# Designing a minibinder for N-alpha-acetyltransferase 40

The target is N-alpha-acetyltransferase 40 from Tetranychidae.

Target sequence: MPPNKSKISRGDALKKVYSNRIQKAYETSDHLNLIDQQLCTRLSGYSLKLYRSTEIDKEYFEWMINLIQTNMENFYKTCAWGWNKSQKEKELKHAKAMILIAINSESNKPVGFTHFRFDYDEDGARGVIYCYELQIEADYQRKGLGAWLMDVLSAFCIKFEFPKLMLTCLKHNRQAMNFYRNNREFMIDRRSPSKCGENTCYEILSKKILPS

Starting binder: GRDYDVFVRLRNWDDLDFDADIVARDPDGRDYTLTLEVEGAGNFDNLPQVFYDRDGRPVRVIIRLELRRDARGRRFIRVTVIFPDGSQRIVDAY

A model of the two together, with the target as the first chain:
Amino acid sequence: MPPNKSKISRGDALKKVYSNRIQKAYETSDHLNLIDQQLCTRLSGYSLKLYRSTEIDKEYFEWMINLIQTNMENFYKTCAWGWNKSQKEKELKHAKAMILIAINSESNKPVGFTHFRFDYDEDGARGVIYCYELQIEADYQRKGLGAWLMDVLSAFCIKFEFPKLMLTCLKHNRQAMNFYRNNREFMIDRRSPSKCGENTCYEILSKKILPS
Amino acid sequence: GRDYDVFVRLRNWDDLDFDADIVARDPDGRDYTLTLEVEGAGNFDNLPQVFYDRDGRPVRVIIRLELRRDARGRRFIRVTVIFPDGSQRIVDAY
């Protein structure tokens, strides 16, 4: 009996363009130096550092996991997917994970971060920046740090020519939903479960940065 | 119509490329198999495919593949198998 195999390919020029843009973005050695330096220094008293997952030391890694757990565990526990610490650790250690950290300049302590990747949209056709985490220490919230990190990701979209910034947000995380939808101009993405007739605990949100 | 159970295993997933081993099991326990080798995954709405059992007997289906994300933002493939009687089975595979 010969093997029962079928090949399915979407070999098109658009995929090749965006795979090249993603590769170029990952090959860049100093992303922050390529964007507006007024943006990189916007909040006095704080600095930004960008790491690849392979550059994160154990202390920062443990800090990130603990911050995610503190801020998100209860939200995930009230969702069908639940809280899974080891899965979050795998996500942060992923070879394509990029970590942007906000640091308090006086204490030299990290106070917030975003985990993002240069990735494809839900159609697999165009490149996006996908934000996997945006987490700020409780004592440092409502000081513009979250908006600052998201504005840096938007600047990366412009610099590396990605049309959208995308993320997943739990529906019952009302503070995050308000931040993204009402303050940061994110919309429910056309590929979100709710746009496909599904009732889940989350939305996929996107913000158009460049014309497609 | 017949009630198939459908099982999916993804292998070699790298970016948008993967192999999907798909098994449709009829009520009598007979397995019909197909492997899809996918390059450049996206949404494929209407893929005519044929499952074969061990004896070469075919089951002709339509397969839909959807590139999705879960509540944690983790990618998965939603595989829909549409059988000749119009019945469907949906499997989310990681």

Nothing here has been measured: all structures and effects on binding are computed predictions.

## 1. D15Y+F44W

Binder loop residue D15 forms a salt bridge with target K96, while F44, in another loop, rests against target I8 and R10. The pair probably brings a gain in predicted affinity, and this candidate becomes the reference, the design that further substitutions build on.

Y15 hydrogen-bonds to target K96 and lies against K96, D119 and Y120. W44 extends the old contact to target S9. Larger aromatic side chains plausibly bury more surface, though either could be responsible.

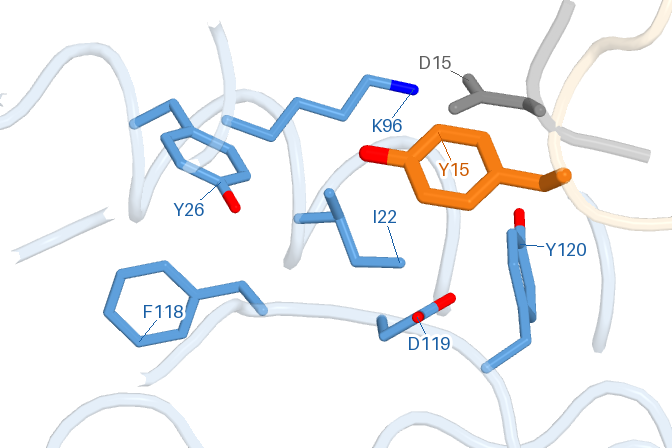
D15Y beside target K96, D119 and Y120, with the old side chain gray, the new one orange and target residues blue. Throughout, dashed lines are the polar contacts of just the one model drawn; the text follows the consensus of the predictions, so the two can differ.

## 2. N43S+G73N

The binder's N43 hydrogen-bonds to target R191 and, through its backbone, to R10. G73, in strand 6, only grazes target Y130, Y132 and T168. With N43S+G73N, the modelled complex seems about as tightly bound, and the reference stays.

S43 keeps only the backbone bond, while N73 hydrogen-bonds to target T168 and the backbone of Y132. Gains and losses may cancel.

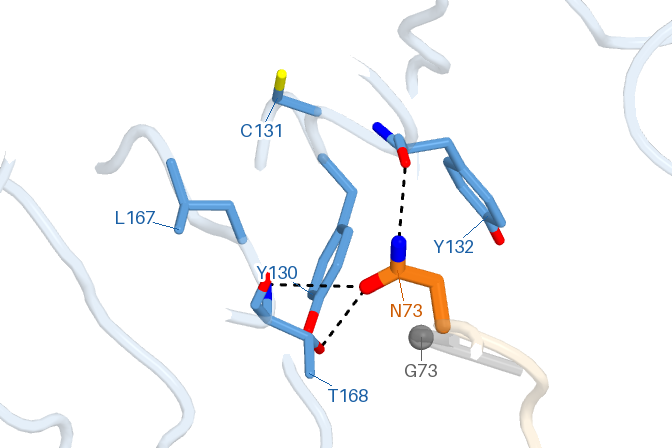
G73N with target Y130, Y132 and T168.

## 3. L47Y+R69W

Binder L47, in strand 4, touches target I8. R69, in strand 5, forms salt bridges with target D119 and E122, lies against Y130, and hydrogen-bonds to Y132 and, through its backbone, Y202. Predicted affinity decreases sharply relative to the reference, so the pair is dropped.

The binder can no longer be placed reliably. Tryptophan cannot supply a positive charge to the acidic residues, a likely cause, although tyrosine might also crowd target I8.

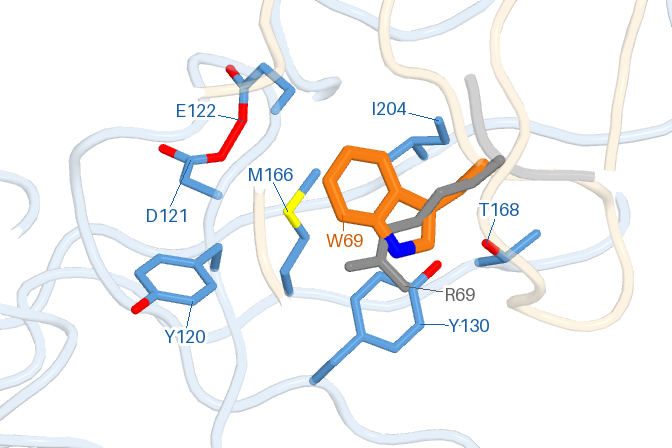
R69W with target Y120, E122 and Y130.

## 4. Q49E+Y94L

Binder Q49, in strand 4, hydrogen-bonds to target S6, and the terminal Y94 brushes target W81. Where Q49E+Y94L is made, predicted affinity falls steeply, and neither is kept.

No dependable binding arrangement emerges. Glutamate adds a charge and removes a hydrogen-bond donor, but such modest contacts hardly explain a loss this large.

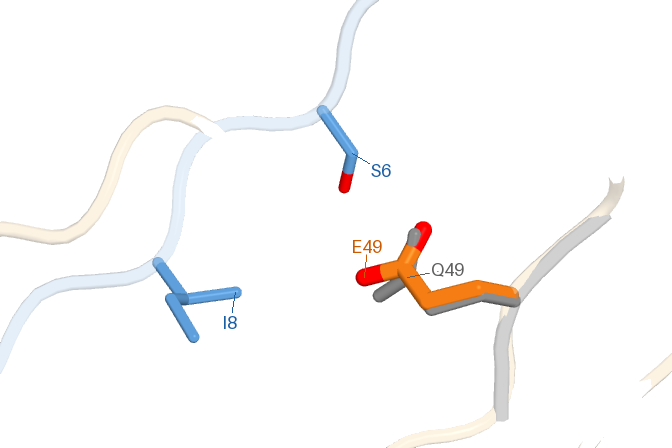
Q49E laid onto the earlier design's pose, beside target S6 and I8.

## 5. Y15R+R69K+A71L

Binder Y15 lies against target K96, D119 and Y120, R69 pairs with target D119 and E122, and loop residue A71 nestles against target W81 and Y202. Against the reference, the computed outcome is strongly negative for binding, and all are discarded.

The binder's position becomes uncertain. Lysine keeps the charge at 69 but lacks arginine's reach and broad hydrogen-bonding head. Alternatively, R15 could repel target K96, or L71 could be too bulky.

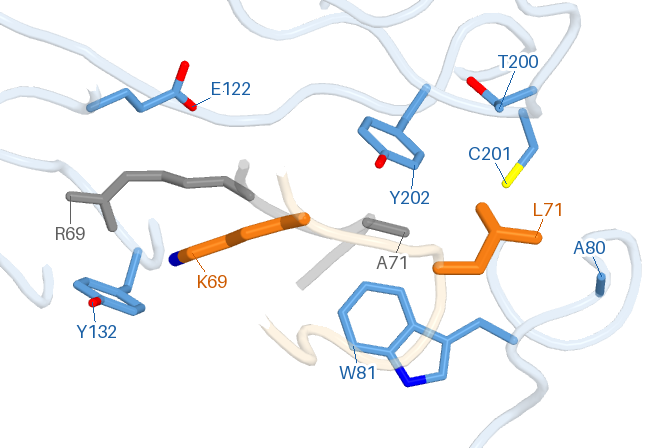
R69K and A71L with target W81, E122, Y132 and Y202.

## 6. D17Q+R54E+D55N

In the binder's loops, D17 forms a salt bridge with target K15, while R54 and D55 just reach target M1. The D17Q+R54E+D55N variant is predicted to lose much of its affinity and is set aside.

It has no well-defined placement. Neutralizing D17 removes the clearest interaction involved, making it a suspect, though the other charge changes could matter.

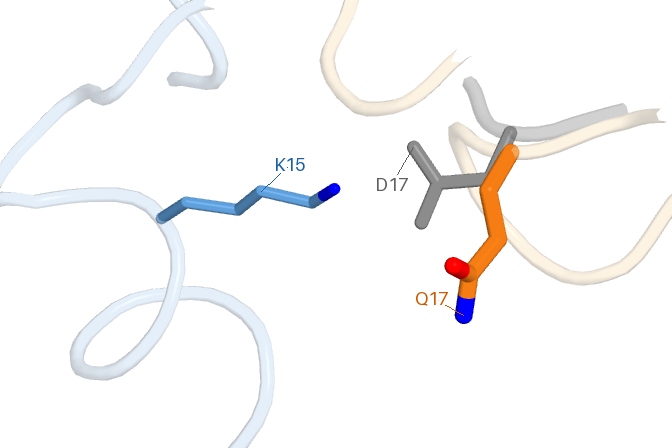
D17Q laid onto the earlier design's pose, beside target K15.

## 7. A41F+W44R+L67Y

Binder loop residue A41 touches target G124 and A125 and makes a backbone hydrogen bond to R10. W44 covers target I8, S9 and R10. L67, in strand 5, touches target E122 and bonds through its backbone to R191. These substitutions probably make no real difference to predicted affinity, so the reference stands.

R44 and Y67 make only glancing contact. F41 lies against target R10 and D12, and binder G40 gains a backbone bond to target K15, which may compensate.

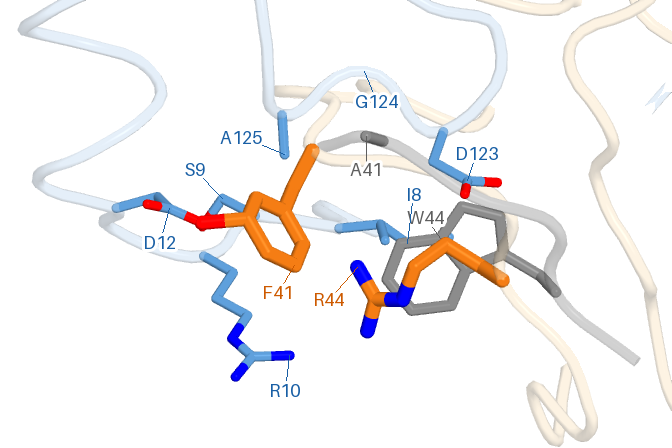
A41F and W44R with target I8, S9, R10 and D12.

## 8. N43Q+R69W

Binder N43 bonds to target R10 and R191, and R69 pairs with target D119 and E122. With N43Q+R69W, the modelled complex seems far more loosely bound, and the candidate is dropped.

Its geometry is unreliable. R69W now accompanies the same outcome with a different partner, which points toward the lost arginine without isolating it.

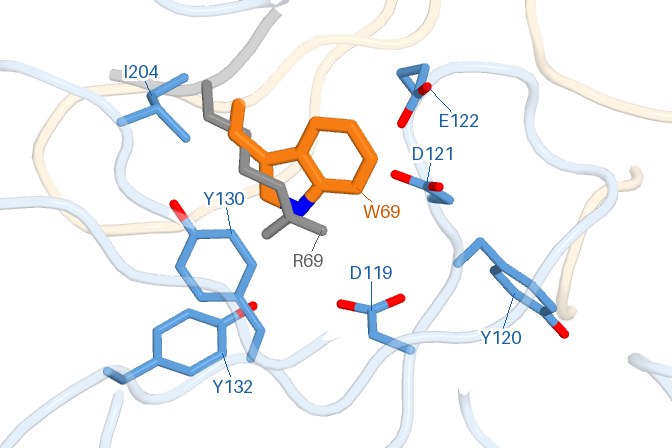
R69W with target D119, E122, Y130 and Y132.

## 9. P27R+R72Q

Binder loop residue P27 has no lasting contact with the target. R72, in another loop, lies against target Y76 and K88 and hydrogen-bonds to the backbones of W81 and G82. Predicted affinity increases, and this candidate becomes the reference.

Q72 keeps the contacts with target Y76 and K88 but loses the hydrogen bonds, and R27 stays out of the interface. The contacts do not explain the gain, although removing a positive charge beside target K88 might help.

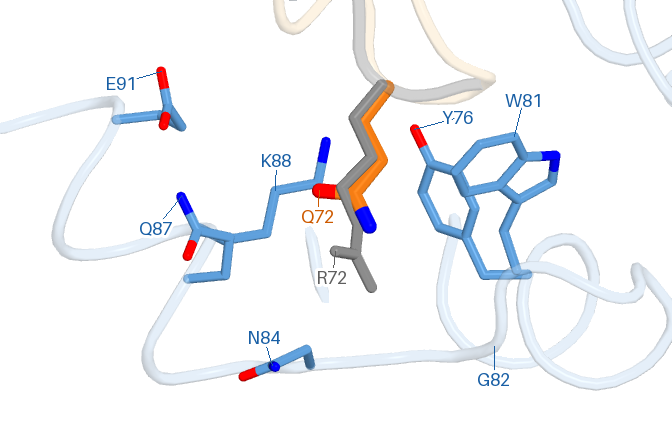
R72Q with target Y76, W81, G82 and K88.

## 10. R69W+A71L+R75V

Binder R69 pairs with target D119 and E122, and A71 touches target W81 and Y202. R75, in strand 6, also pairs with D119 and hydrogen-bonds to the backbone of target Y120. Where these substitutions are made, predicted affinity plunges, and none is retained.

The binder finds no convincing position. Hydrophobic replacements probably leave the target's acidic patch without charged partners, and L71 may add crowding.

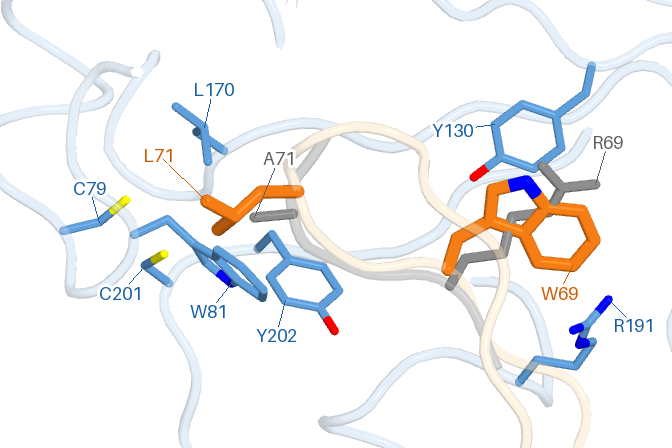
R69W and A71L with target W81, Y130 and Y202.

## 11. L34K+R74K

Binder L34, in strand 3, skims target N4 and S6. R74, in strand 6, hydrogen-bonds to target Q87 and lies against Q87 and E91. The computed outcome is negative for binding, so the reference is unchanged.

K34 touches target N4 and K5. K74 forms a salt bridge with target E91 but loses Q87. That loss, or placing K34 beside the positive target K5, may outweigh the new bridge.

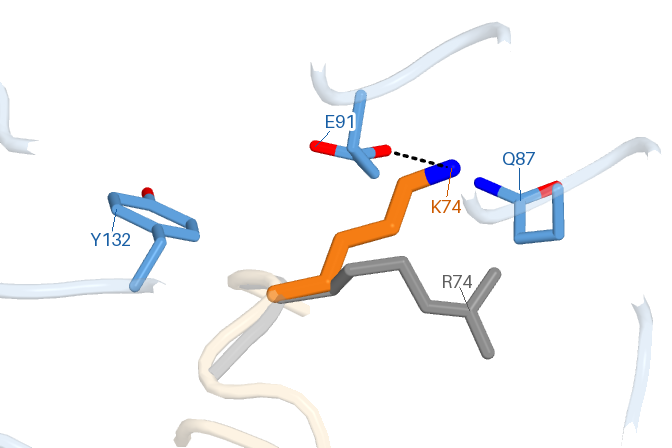
R74K with target Q87, E91 and Y132.

## 12. L36D+R69E

Binder L36, in strand 3, lightly contacts target S6, while R69 pairs with target D119 and E122. The L36D+R69E variant is expected to lose a great deal of affinity and is discarded.

Its placement is unresolved. Glutamate at 69 would probably repel the acidic patch, and aspartate, a poor strand former, could also disturb strand 3.

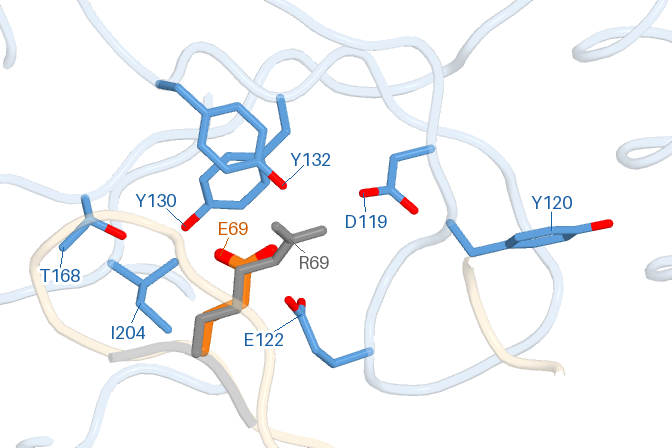
R69E laid onto the earlier design's pose, with target D119, E122 and Y132.

## 13. V23T+D53M+R75K

Binder V23, in strand 2, and D53, in strand 4, make no persistent target contacts. R75 pairs with target D119 and bonds to the backbone of Y120. The combination probably gives a gain in predicted affinity and becomes the reference.

K75 keeps the salt bridge without the hydrogen bond, suggesting that charge suffices here. T23 and M53 remain outside the interface, so the contacts leave the improvement unexplained.

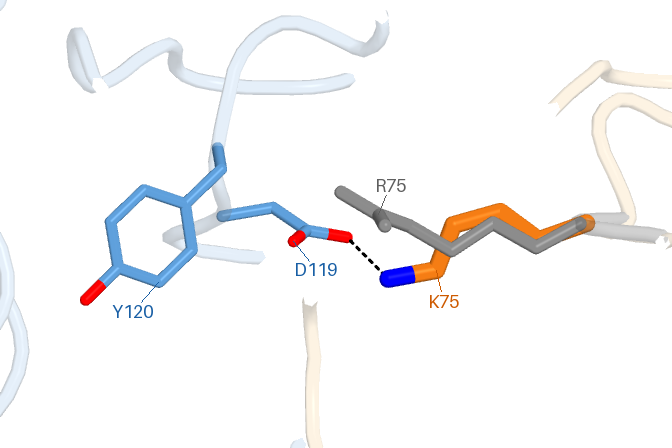
R75K with target D119 and Y120.

## 14. Y15F+N43M+R68E

Binder Y15 now lies against target I22, K96, D119 and Y120. N43 bonds to target R10 and R191, and R68, in strand 5, forms a salt bridge with target E198. With these substitutions, the modelled complex seems much more loosely bound, and the reference stays.

F15 keeps the same neighbors, M43 loses target R191, and E68 disengages. Candidate 2 gave up the R191 bond without a net loss, so charge reversal near target E198 is the likelier cause.

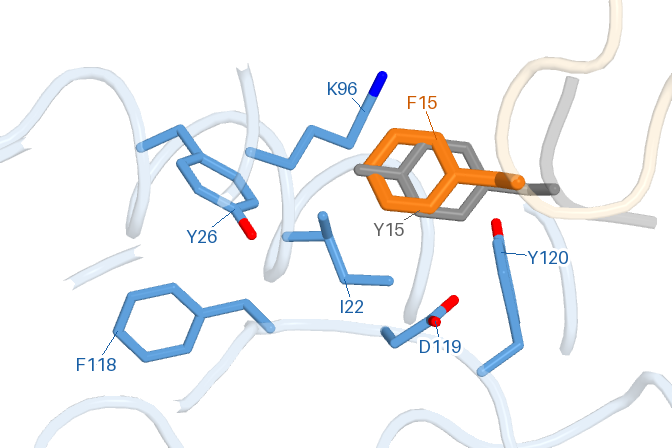
Y15F with target I22, K96, D119 and Y120.

## 15. Y15F+L36S+D70I

Binder Y15 rests against target I22, K96, D119 and Y120, L36 grazes target S6 and I8, and D70, in strand 5, touches target W81. Predicted affinity decreases greatly relative to the reference, and the substitutions are dropped.

No trustworthy arrangement is found. F15 held its contacts in candidate 14, so disruption of the binder's strands by S36 or I70 is plausible, though Y15F is not cleared.

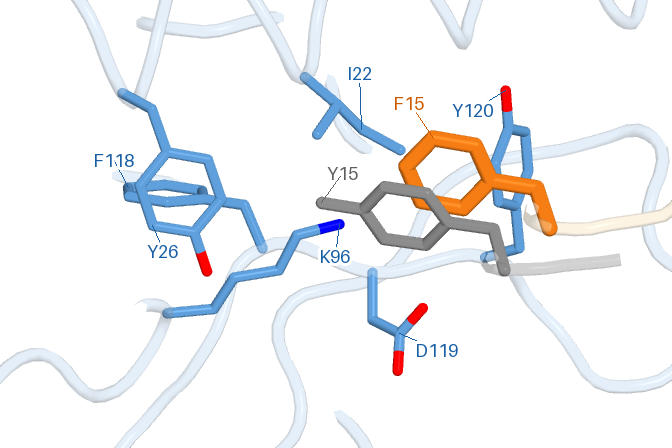
Y15F among target I22, Y26, K96 and Y120.

## 16. D17W+Q72D

Binder D17 pairs with target K15, and Q72 lies against target Y76 and K88. Where D17W+Q72D is made, predicted affinity drops steeply, and neither is carried forward.

D72 gains a salt bridge with target K88 and hydrogen bonds to Y76 and W81. However, W17 loses its hold on the target, and binder Y15 comes away from target I22 and K96. As in candidate 6, removing D17 may be costly, here perhaps by unsettling its loop.

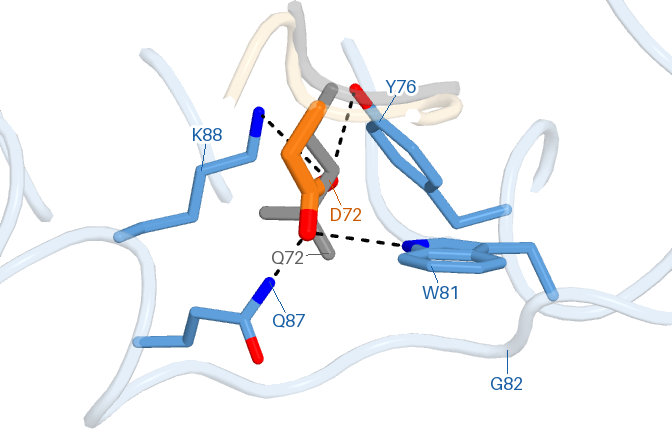
Q72D with target Y76, W81 and K88.

## The resulting design

Candidate 13 is the best overall, with a confidently modelled interface and far better predicted binding than the start. It carries D15Y+V23T+P27R+F44W+D53M+R72Q+R75K.

Final binder: GRDYDVFVRLRNWDYLDFDADITARDRDGRDYTLTLEVEGAGNWDNLPQVFYMRDGRPVRVIIRLELRRDAQGRKFIRVTVIFPDGSQRIVDAY

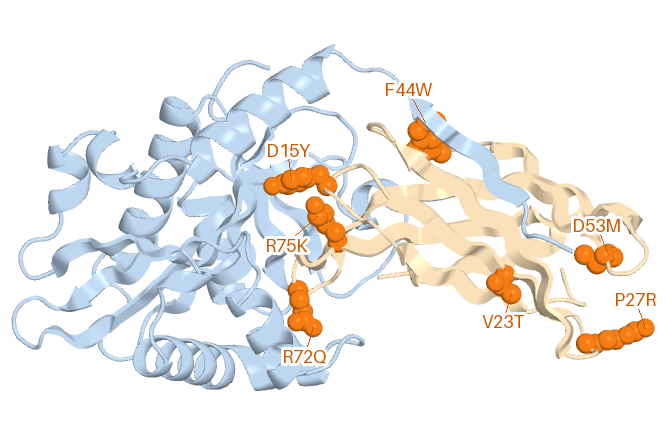
The final complex, with the target pale blue, the binder pale orange and side chains that differ from the start as orange spheres.

## What the predictions favor for this target

No substitution is tested alone, so these preferences are inferences.

The modelled interface rests partly on strand pairing: the backbones of binder T35, E37 and E39 bond to the target's N4 to R10 segment, with L47 and Q49 alongside. This argues for preserving strand 3, including L36.

The predictions favor positive side chains facing the target's acidic residues: binder R69 at D119 and E122, R68 at E198, and K75 at D119. Every candidate replacing R69, even with lysine, has far weaker predicted binding. Arginine also appears preferable at binder position 74, where it reaches both target Q87 and E91.

In the binder's loops, the favored pattern is aromatic Y15 against target K96 and Y120, acidic D17 opposite target K15, small A71 against target W81 and Y202, and neutral Q72 beside target K88. W44 suits target I8 to R10, though it seems replaceable alongside other changes.

The predictions argue against removing or reversing the charges at binder positions 17, 68 and 69, and against bulk at 71. They also caution against judging a design by added contacts, since new salt bridges can accompany weaker computed binding.